# Antibody Fv variants against aspartate 1-decarboxylase

The target is aspartate 1-decarboxylase from an unclassified Actinomycetota: MFINVLKCKIHRATVTDAQIHYQGSITIDRELMDRAGLLPFEKVMVVSLDSGERLETYVIEGRRGSGEICLNGAAARKILKGDKVIIIAFVAIDAREYRTFKPVIVHLDPNNKIIEEDAGEPDDQC

Starting Fv, numbered sequentially along each chain: VH: EVQLVESGGGLVQPGGSLRLSCAASGFTLKKFFMSWVRQAPGKGLEWVASISESSGYIDYADSVKGRFTISADTSKNTAYLQMNSLRAEDTAVYYCARIQVEYWVFYLWGQGTLVTVSS VL: DIQMTQSPSSLSASVGDRVTITCRASQDRGSDLAWYQQKPGKAPKLLIYSASSLRSGVPSRFSGSGSGTDFTLTISSLQPEDFATYYCQQDKGATWTFGQGTKVEIK

Predicted starting complex, target first:
Amino acid sequence: MFINVLKCKIHRATVTDAQIHYQGSITIDRELMDRAGLLPFEKVMVVSLDSGERLETYVIEGRRGSGEICLNGAAARKILKGDKVIIIAFVAIDAREYRTFKPVIVHLDPNNKIIEEDAGEPDDQC
Amino acid sequence: EVQLVESGGGLVQPGGSLRLSCAASGFTLKKFFMSWVRQAPGKGLEWVASISESSGYIDYADSVKGRFTISADTSKNTAYLQMNSLRAEDTAVYYCARIQVEYWVFYLWGQGTLVTVSS
Amino acid sequence: DIQMTQSPSSLSASVGDRVTITCRASQDRGSDLAWYQQKPGKAPKLLIYSASSLRSGVPSRFSGSGSGTDFTLTISSLQPEDFATYYCQQDKGATWTFGQGTKVEIK
Repeated sequence: MFINVLKCKIHRATVTDAQIHYQGSITIDRELMDRAGLLPFEKVMVVSLDSGERLETYVIEGRRGSGEICLNGAAARKILKGDKVIIIAFVAIDAREYRTFKPVIVHLDPNNKIIEEDAGEPDDQC
Repeated sequence: EVQLVESGGGLVQPGGSLRLSCAASGFTLKKFFMSWVRQAPGKGLEWVASISESSGYIDYADSVKGRFTISADTSKNTAYLQMNSLRAEDTAVYYCARIQVEYWVFYLWGQGTLVTVSS
Repeated sequence: DIQMTQSPSSLSASVGDRVTITCRASQDRGSDLAWYQQKPGKAPKLLIYSASSLRSGVPSRFSGSGSGTDFTLTISSLQPEDFATYYCQQDKGATWTFGQGTKVEIK
């Protein structure tokens, strides 16, 4: 039996641009993609912490180290430059792998630089 | 155990300088986003400055930009707040705090150090 | 900047009373809102994050609710140790802003 689980989450990314006249996608700094384990054209859900808007799109590669998070196409009407977003990918795994599977969570500062430790303490764990 | 201890407060004249220290124990300061928050006597809380050594992030409240400098010495597990050109309105208890970055909240606080700016 | 306005600024209550404190943000915050308790001479303590999630160790008589711009902290049955000042807090862009505080006093 296959189950859908959280693969990765890029938490509190700052949207750096929104380009309404392009094909629907999200451009993500390749450094962030590599840390999260995201591949080009992978499906993601994007959730705005500012408005609660959510959408699905696919990832395209941005320049490594740029801090770029750009919403392209119709997504740019719902999620604006300066918004804080959560970028989420799910994966189907064999349920027998569940016990060894661990999602990747990436925390960012306001400049979309990786904070090397998540801030989780024992009493705040999900 | 896990704690933050501020020191370096005291009485200073307007225009003077002080350096506050925030010693962390029970955890590695470099791994956390750290902040200073102040509270004037009988008043509410005001964020002052933040630092993340791991990401290289530093920011300040507008009220202190250009006068205060936040820093950390990871070898001493200590954060600092250098306060220059002090004014009467800087009189407050200064707390250092550790941020929980998933929810961006002040999770762990020190007990504070009093800074009094008076002639 | 996002402004946070608490109501009331103070209240008097008896042990066992239900206490409600409100916080209004000048912009939509979704559920991104925290509550702190501060006793005289002590540092603040986090009570609630994400509008309604209790920090581990916080008694269940505390609850948070609301989303968008209007948020509420409720103490269902006030205890002697709950007489304190309560602050709401938001964090847009890592630029933290607190409400002005609500002092809860013994009647």

All structures and outcomes here are computed rather than measured, so real binding may differ.

## CDR-H2 and the surrounding loops

Heavy-chain S55A with light-chain D28Q is expected to weaken the complex greatly. In CDR-H2, S55 hydrogen-bonds to target D109 and rests against I115, while D28 in CDR-L1 only grazes target D50. The variant has no reliable pose. Losing the serine hydroxyl is the likelier cause, but this pair cannot separate the two changes.

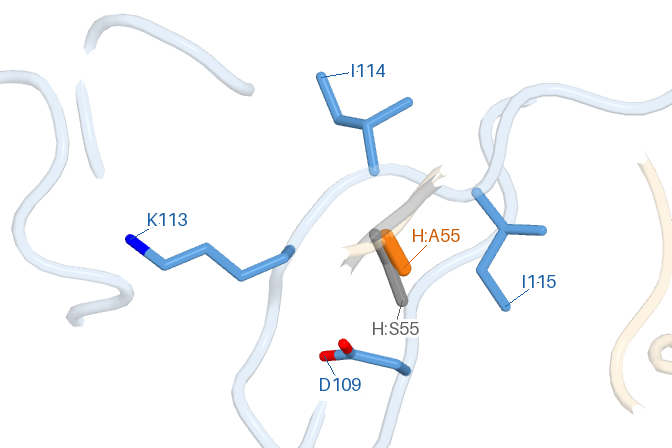
Heavy-chain S55A near target D109 and I115, with the old side chain gray, the new one orange and target residues blue. Throughout, dashed lines are the polar contacts of just the one model drawn; the text follows the consensus of the predictions, so the two can differ.

Against the target, the heavy-chain Y107D variant is predicted to perform on par with the running best, still the starting design. This CDR-H3 tyrosine hydrogen-bonds to target D123 and lies against D124, whereas aspartate makes no lasting contact. Those interactions appear dispensable here.

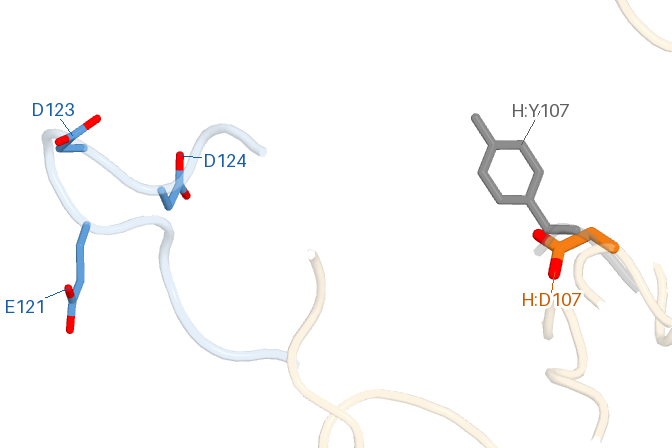
Heavy-chain Y107D with target E121, D123 and D124.

Heavy-chain L29Y with light-chain A94G helps predicted binding, and both changes carry forward. In CDR-H1, L29 has no stable target contact, but the longer tyrosine reaches target D118. Position 94 in CDR-L3 just brushes target P110 either way. Elsewhere, heavy-chain E102 and W104 gain contact with target H107 and D109, while heavy-chain Y57 and Y107 lose target N111 and D124. The tyrosine plausibly contributes, though neither change is tested alone.

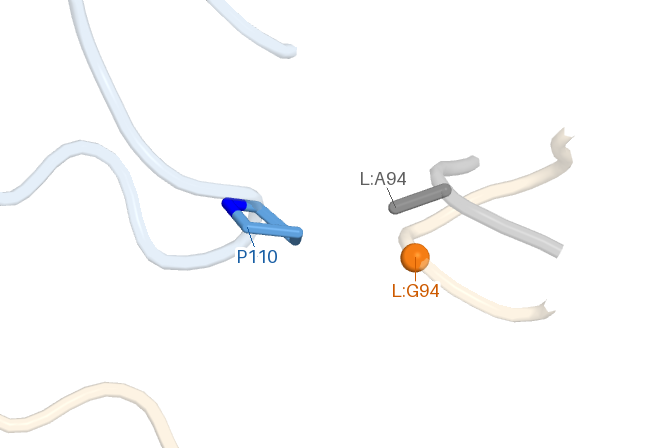
Light-chain A94G beside target P110.

Heavy-chain T28A/Y57N is expected to destabilize the complex severely. T28 in CDR-H1 hardly meets target D118, but Y57 in CDR-H2 lies against target D109 and P110. The model cannot place the variant with confidence. Aromatic rings pack well on proline, so I suspect the missing tyrosine, although T28A could contribute.

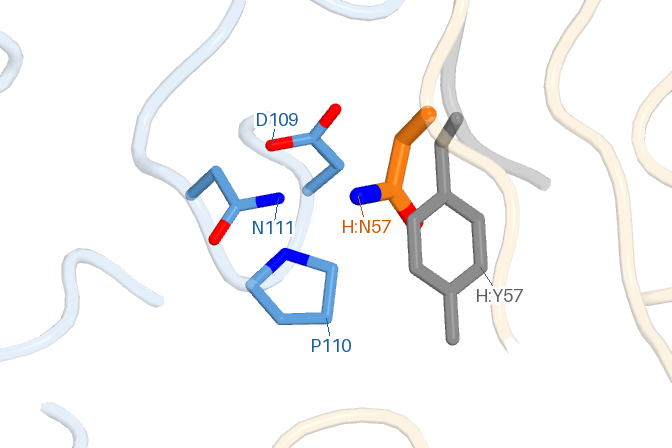
Heavy-chain Y57N with target D109, P110 and N111.

## CDR-H3 and its neighbors

The heavy-chain Q100H variant is predicted to outperform the running best and replaces it. This CDR-H3 glutamine hydrogen-bonds to the backbone of target G120 and contacts P122. Histidine instead packs against the target's terminal C126, which light-chain R55 now also reaches. The ring may hold the end of the tail better, and the gain comes despite losing the salt bridge from light-chain D32 to target R12.

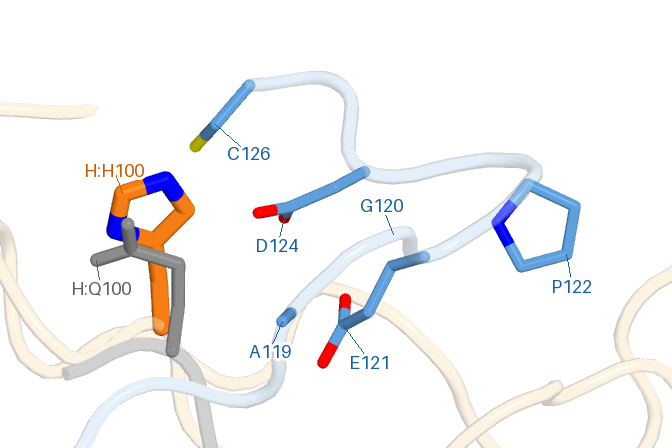
Heavy-chain Q100H with target G120, P122, D124 and C126.

Heavy-chain S55N/V101L is neutral for predicted binding and is not kept. Asparagine preserves the hydrogen bond to target D109 and adds one to the I114 backbone, trading contact with K113 and I115 for I114. Leucine keeps valine's contacts with target H107 and E117 and adds I115. The light-chain D32 salt bridge also returns. Both changes seem tolerated, though opposing effects could be canceling.

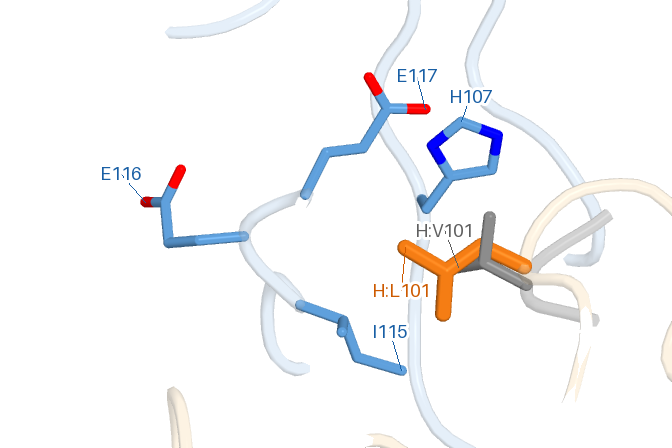
Heavy-chain V101L with target H107, I115 and E117.

Heavy-chain Y57R/E102Q is expected to leave the complex far weaker. Y57 gives up its ring against target D109 and P110. In CDR-H3, E102 sits against target H11 and H107 and forms a salt bridge with K9, which neutral glutamine cannot reproduce. No dependable pose emerges, and either loss could be responsible.

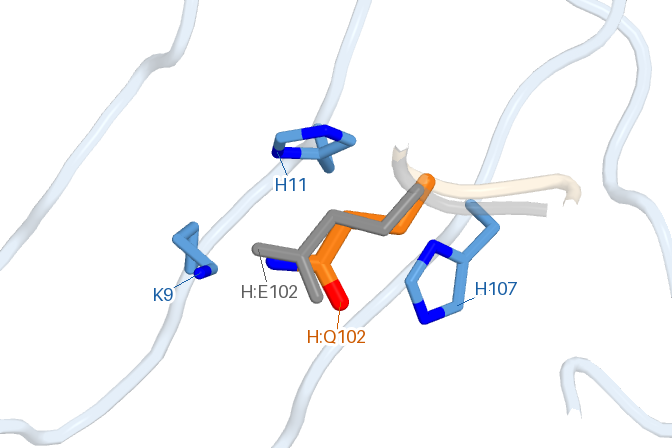
Heavy-chain E102Q with target K9, H11 and H107.

## The light-chain edge and CDR-H2

The light-chain Y49M/K92Y variant is predicted to roughly match the running best, which stays. At framework position 49, contact shifts from target C126 to Q125, and light-chain R55 also lets go of C126. In CDR-L3, tyrosine reaches target D50, where K92 by now has no consistent contact. This looks like an even exchange of peripheral packing.

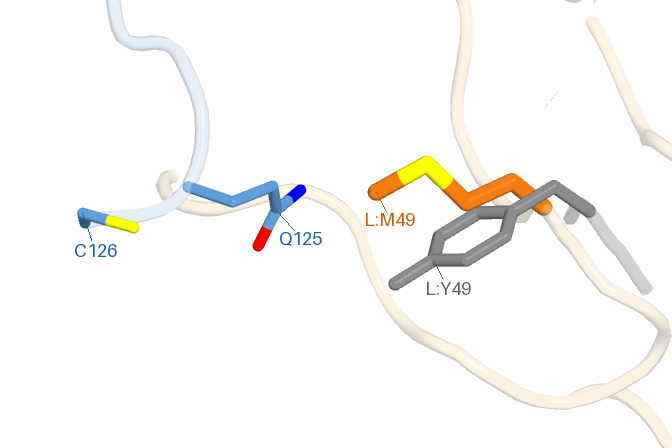
Light-chain Y49M with target Q125 and C126.

The heavy-chain S52N change badly hurts predicted binding. This CDR-H2 serine only skims target I115, while asparagine packs against it. Meanwhile, heavy-chain S55 loses I115 and light-chain R55 loses target C126. A new backbone hydrogen bond from heavy-chain K30 to target D118 and the restored light-chain D32 salt bridge do not compensate. A larger polar group may fit poorly beside the hydrophobic isoleucine.

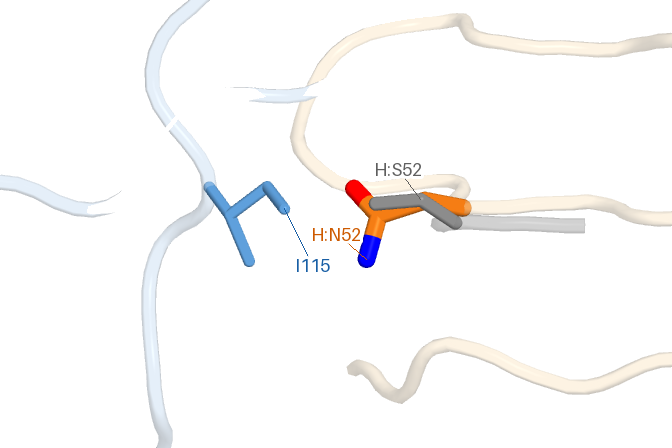
Heavy-chain S52N beside target I115.

Heavy-chain S55G is expected to weaken the complex sharply. Serine hydrogen-bonds to target D109 and packs against K113 and I115, whereas glycine makes only glancing contact with D109, K113 and I114. Glycine may also loosen the loop, but the whole series points to the hydrogen bond: designs with serine or asparagine hold up, and those with alanine or glycine fall far behind.

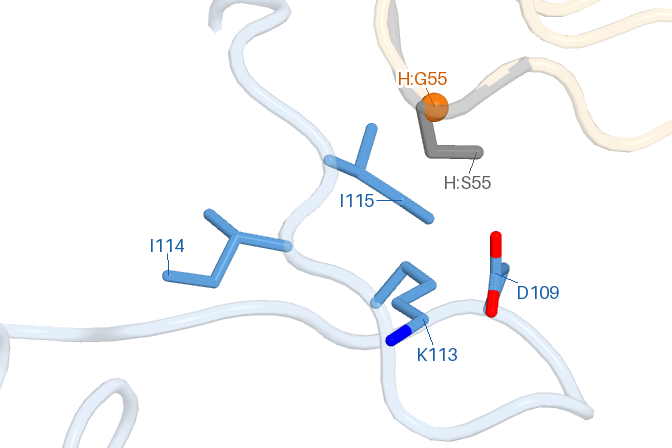
Heavy-chain S55G with target D109, K113, I114 and I115.

In the predictions, the light-chain S31H variant performs about as well as the running best and is not adopted. Neither residue at this CDR-L1 position holds a target contact. Light-chain D32 again pairs with target R12 without a clear benefit, suggesting that this salt bridge matters little.

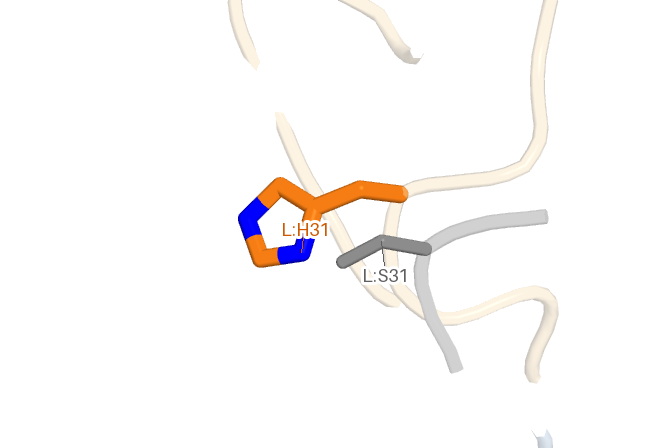
Light-chain S31H, with no target residue close enough to draw.

## Heavy-chain CDR-H2 and CDR-H1

The heavy-chain Y57K change is very damaging to predicted binding. With the ring against target D109 and P110 gone, the model finds no convincing pose. Lysine might seem a natural partner for D109, but charge apparently cannot replace a flat packing surface. This single change also suggests that losing Y57 could account for both paired variants that replaced it.

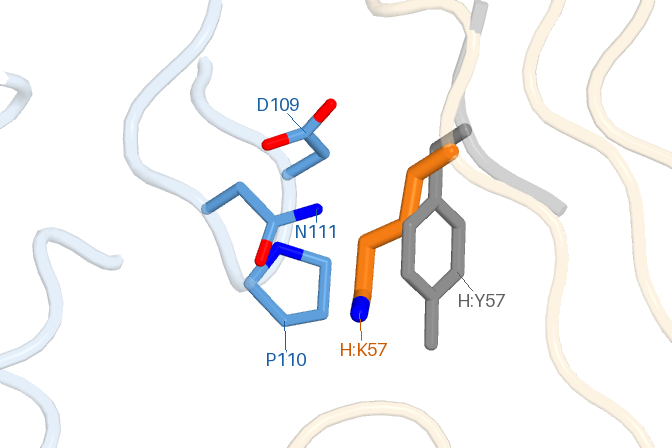
Heavy-chain Y57K, laid onto the earlier design's pose, with target D109, P110 and N111.

Heavy-chain K31N is expected to strengthen the complex, and it joins the running best. At this stage the CDR-H1 lysine scarcely reaches target D118. Asparagine hydrogen-bonds to the backbone of target E116, and its own backbone bonds to D118. Heavy-chain F27 gains contact with target D118 and G120, and heavy-chain V2 with P122, while light-chain R55 loses C126. The shorter side chain probably lets the tail settle closer, even though it removes a positive charge near acidic residues.

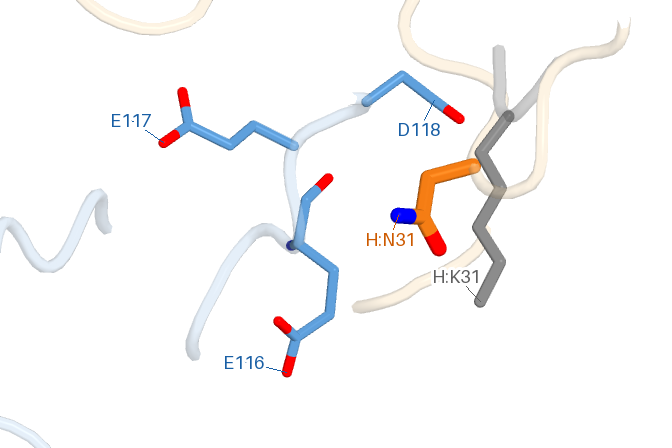
Heavy-chain K31N with target E116, E117 and D118.

With heavy-chain N31 in place, the heavy-chain S52N variant is predicted to perform worse than the running best, though the drop is less severe than before. Asparagine again turns a faint touch on target I115 into packing, and light-chain G30 gains a backbone hydrogen bond with target D50. No lost contact explains the result, but the repeat supports a preference for a small residue here.

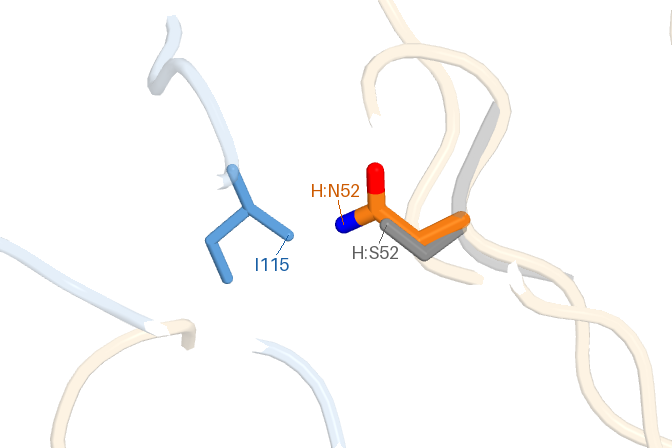
Heavy-chain S52N against target I115.

## The whole interface

The best design combines heavy-chain L29Y/K31N/Q100H with light-chain A94G. It is predicted to bind far better than the start, with a confidently modeled interface.

Final sequence: VH: EVQLVESGGGLVQPGGSLRLSCAASGFTYKNFFMSWVRQAPGKGLEWVASISESSGYIDYADSVKGRFTISADTSKNTAYLQMNSLRAEDTAVYYCARIHVEYWVFYLWGQGTLVTVSS VL: DIQMTQSPSSLSASVGDRVTITCRASQDRGSDLAWYQQKPGKAPKLLIYSASSLRSGVPSRFSGSGSGTDFTLTISSLQPEDFATYYCQQDKGGTWTFGQGTKVEIK

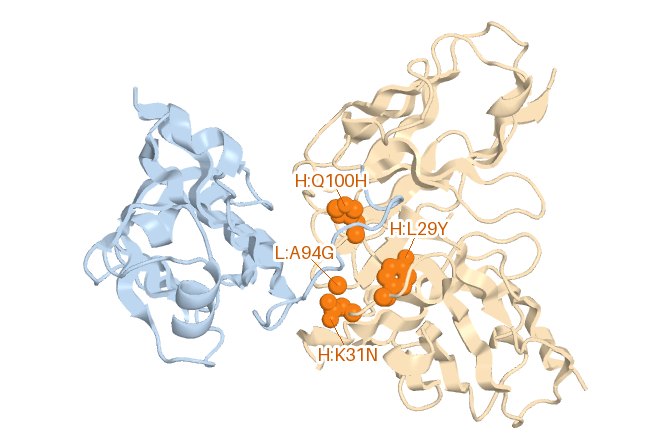
The final complex, with the target pale blue, the binder pale orange and side chains that differ from the start as orange spheres.

Around target D109, P110 and I115, the predictions favor a CDR-H2 with a small serine at heavy-chain 52, a hydrogen-bonding side chain at 55 and tyrosine at 57. Along the target's acidic tail, they favor asparagine at heavy-chain 31 and histidine at 100 for backbone hydrogen bonds, with the histidine also packing on C126. Tyrosine at heavy-chain 29 probably helps against target D118 and E121.

The modeled interface also rests on contacts never tested in isolation. Heavy-chain F33, V101 and W104 supply hydrophobic packing, heavy-chain E102 pairs with target K9, heavy-chain R98 with target D118 and E121, and light-chain D91 with target R12.

The predictions argue against asparagine at heavy-chain 52, removing the polar group at 55, and trading the ring at 57 for a positive charge. On this acidic surface, they appear to reward close fit and well-placed hydrogen bonds more than charge alone.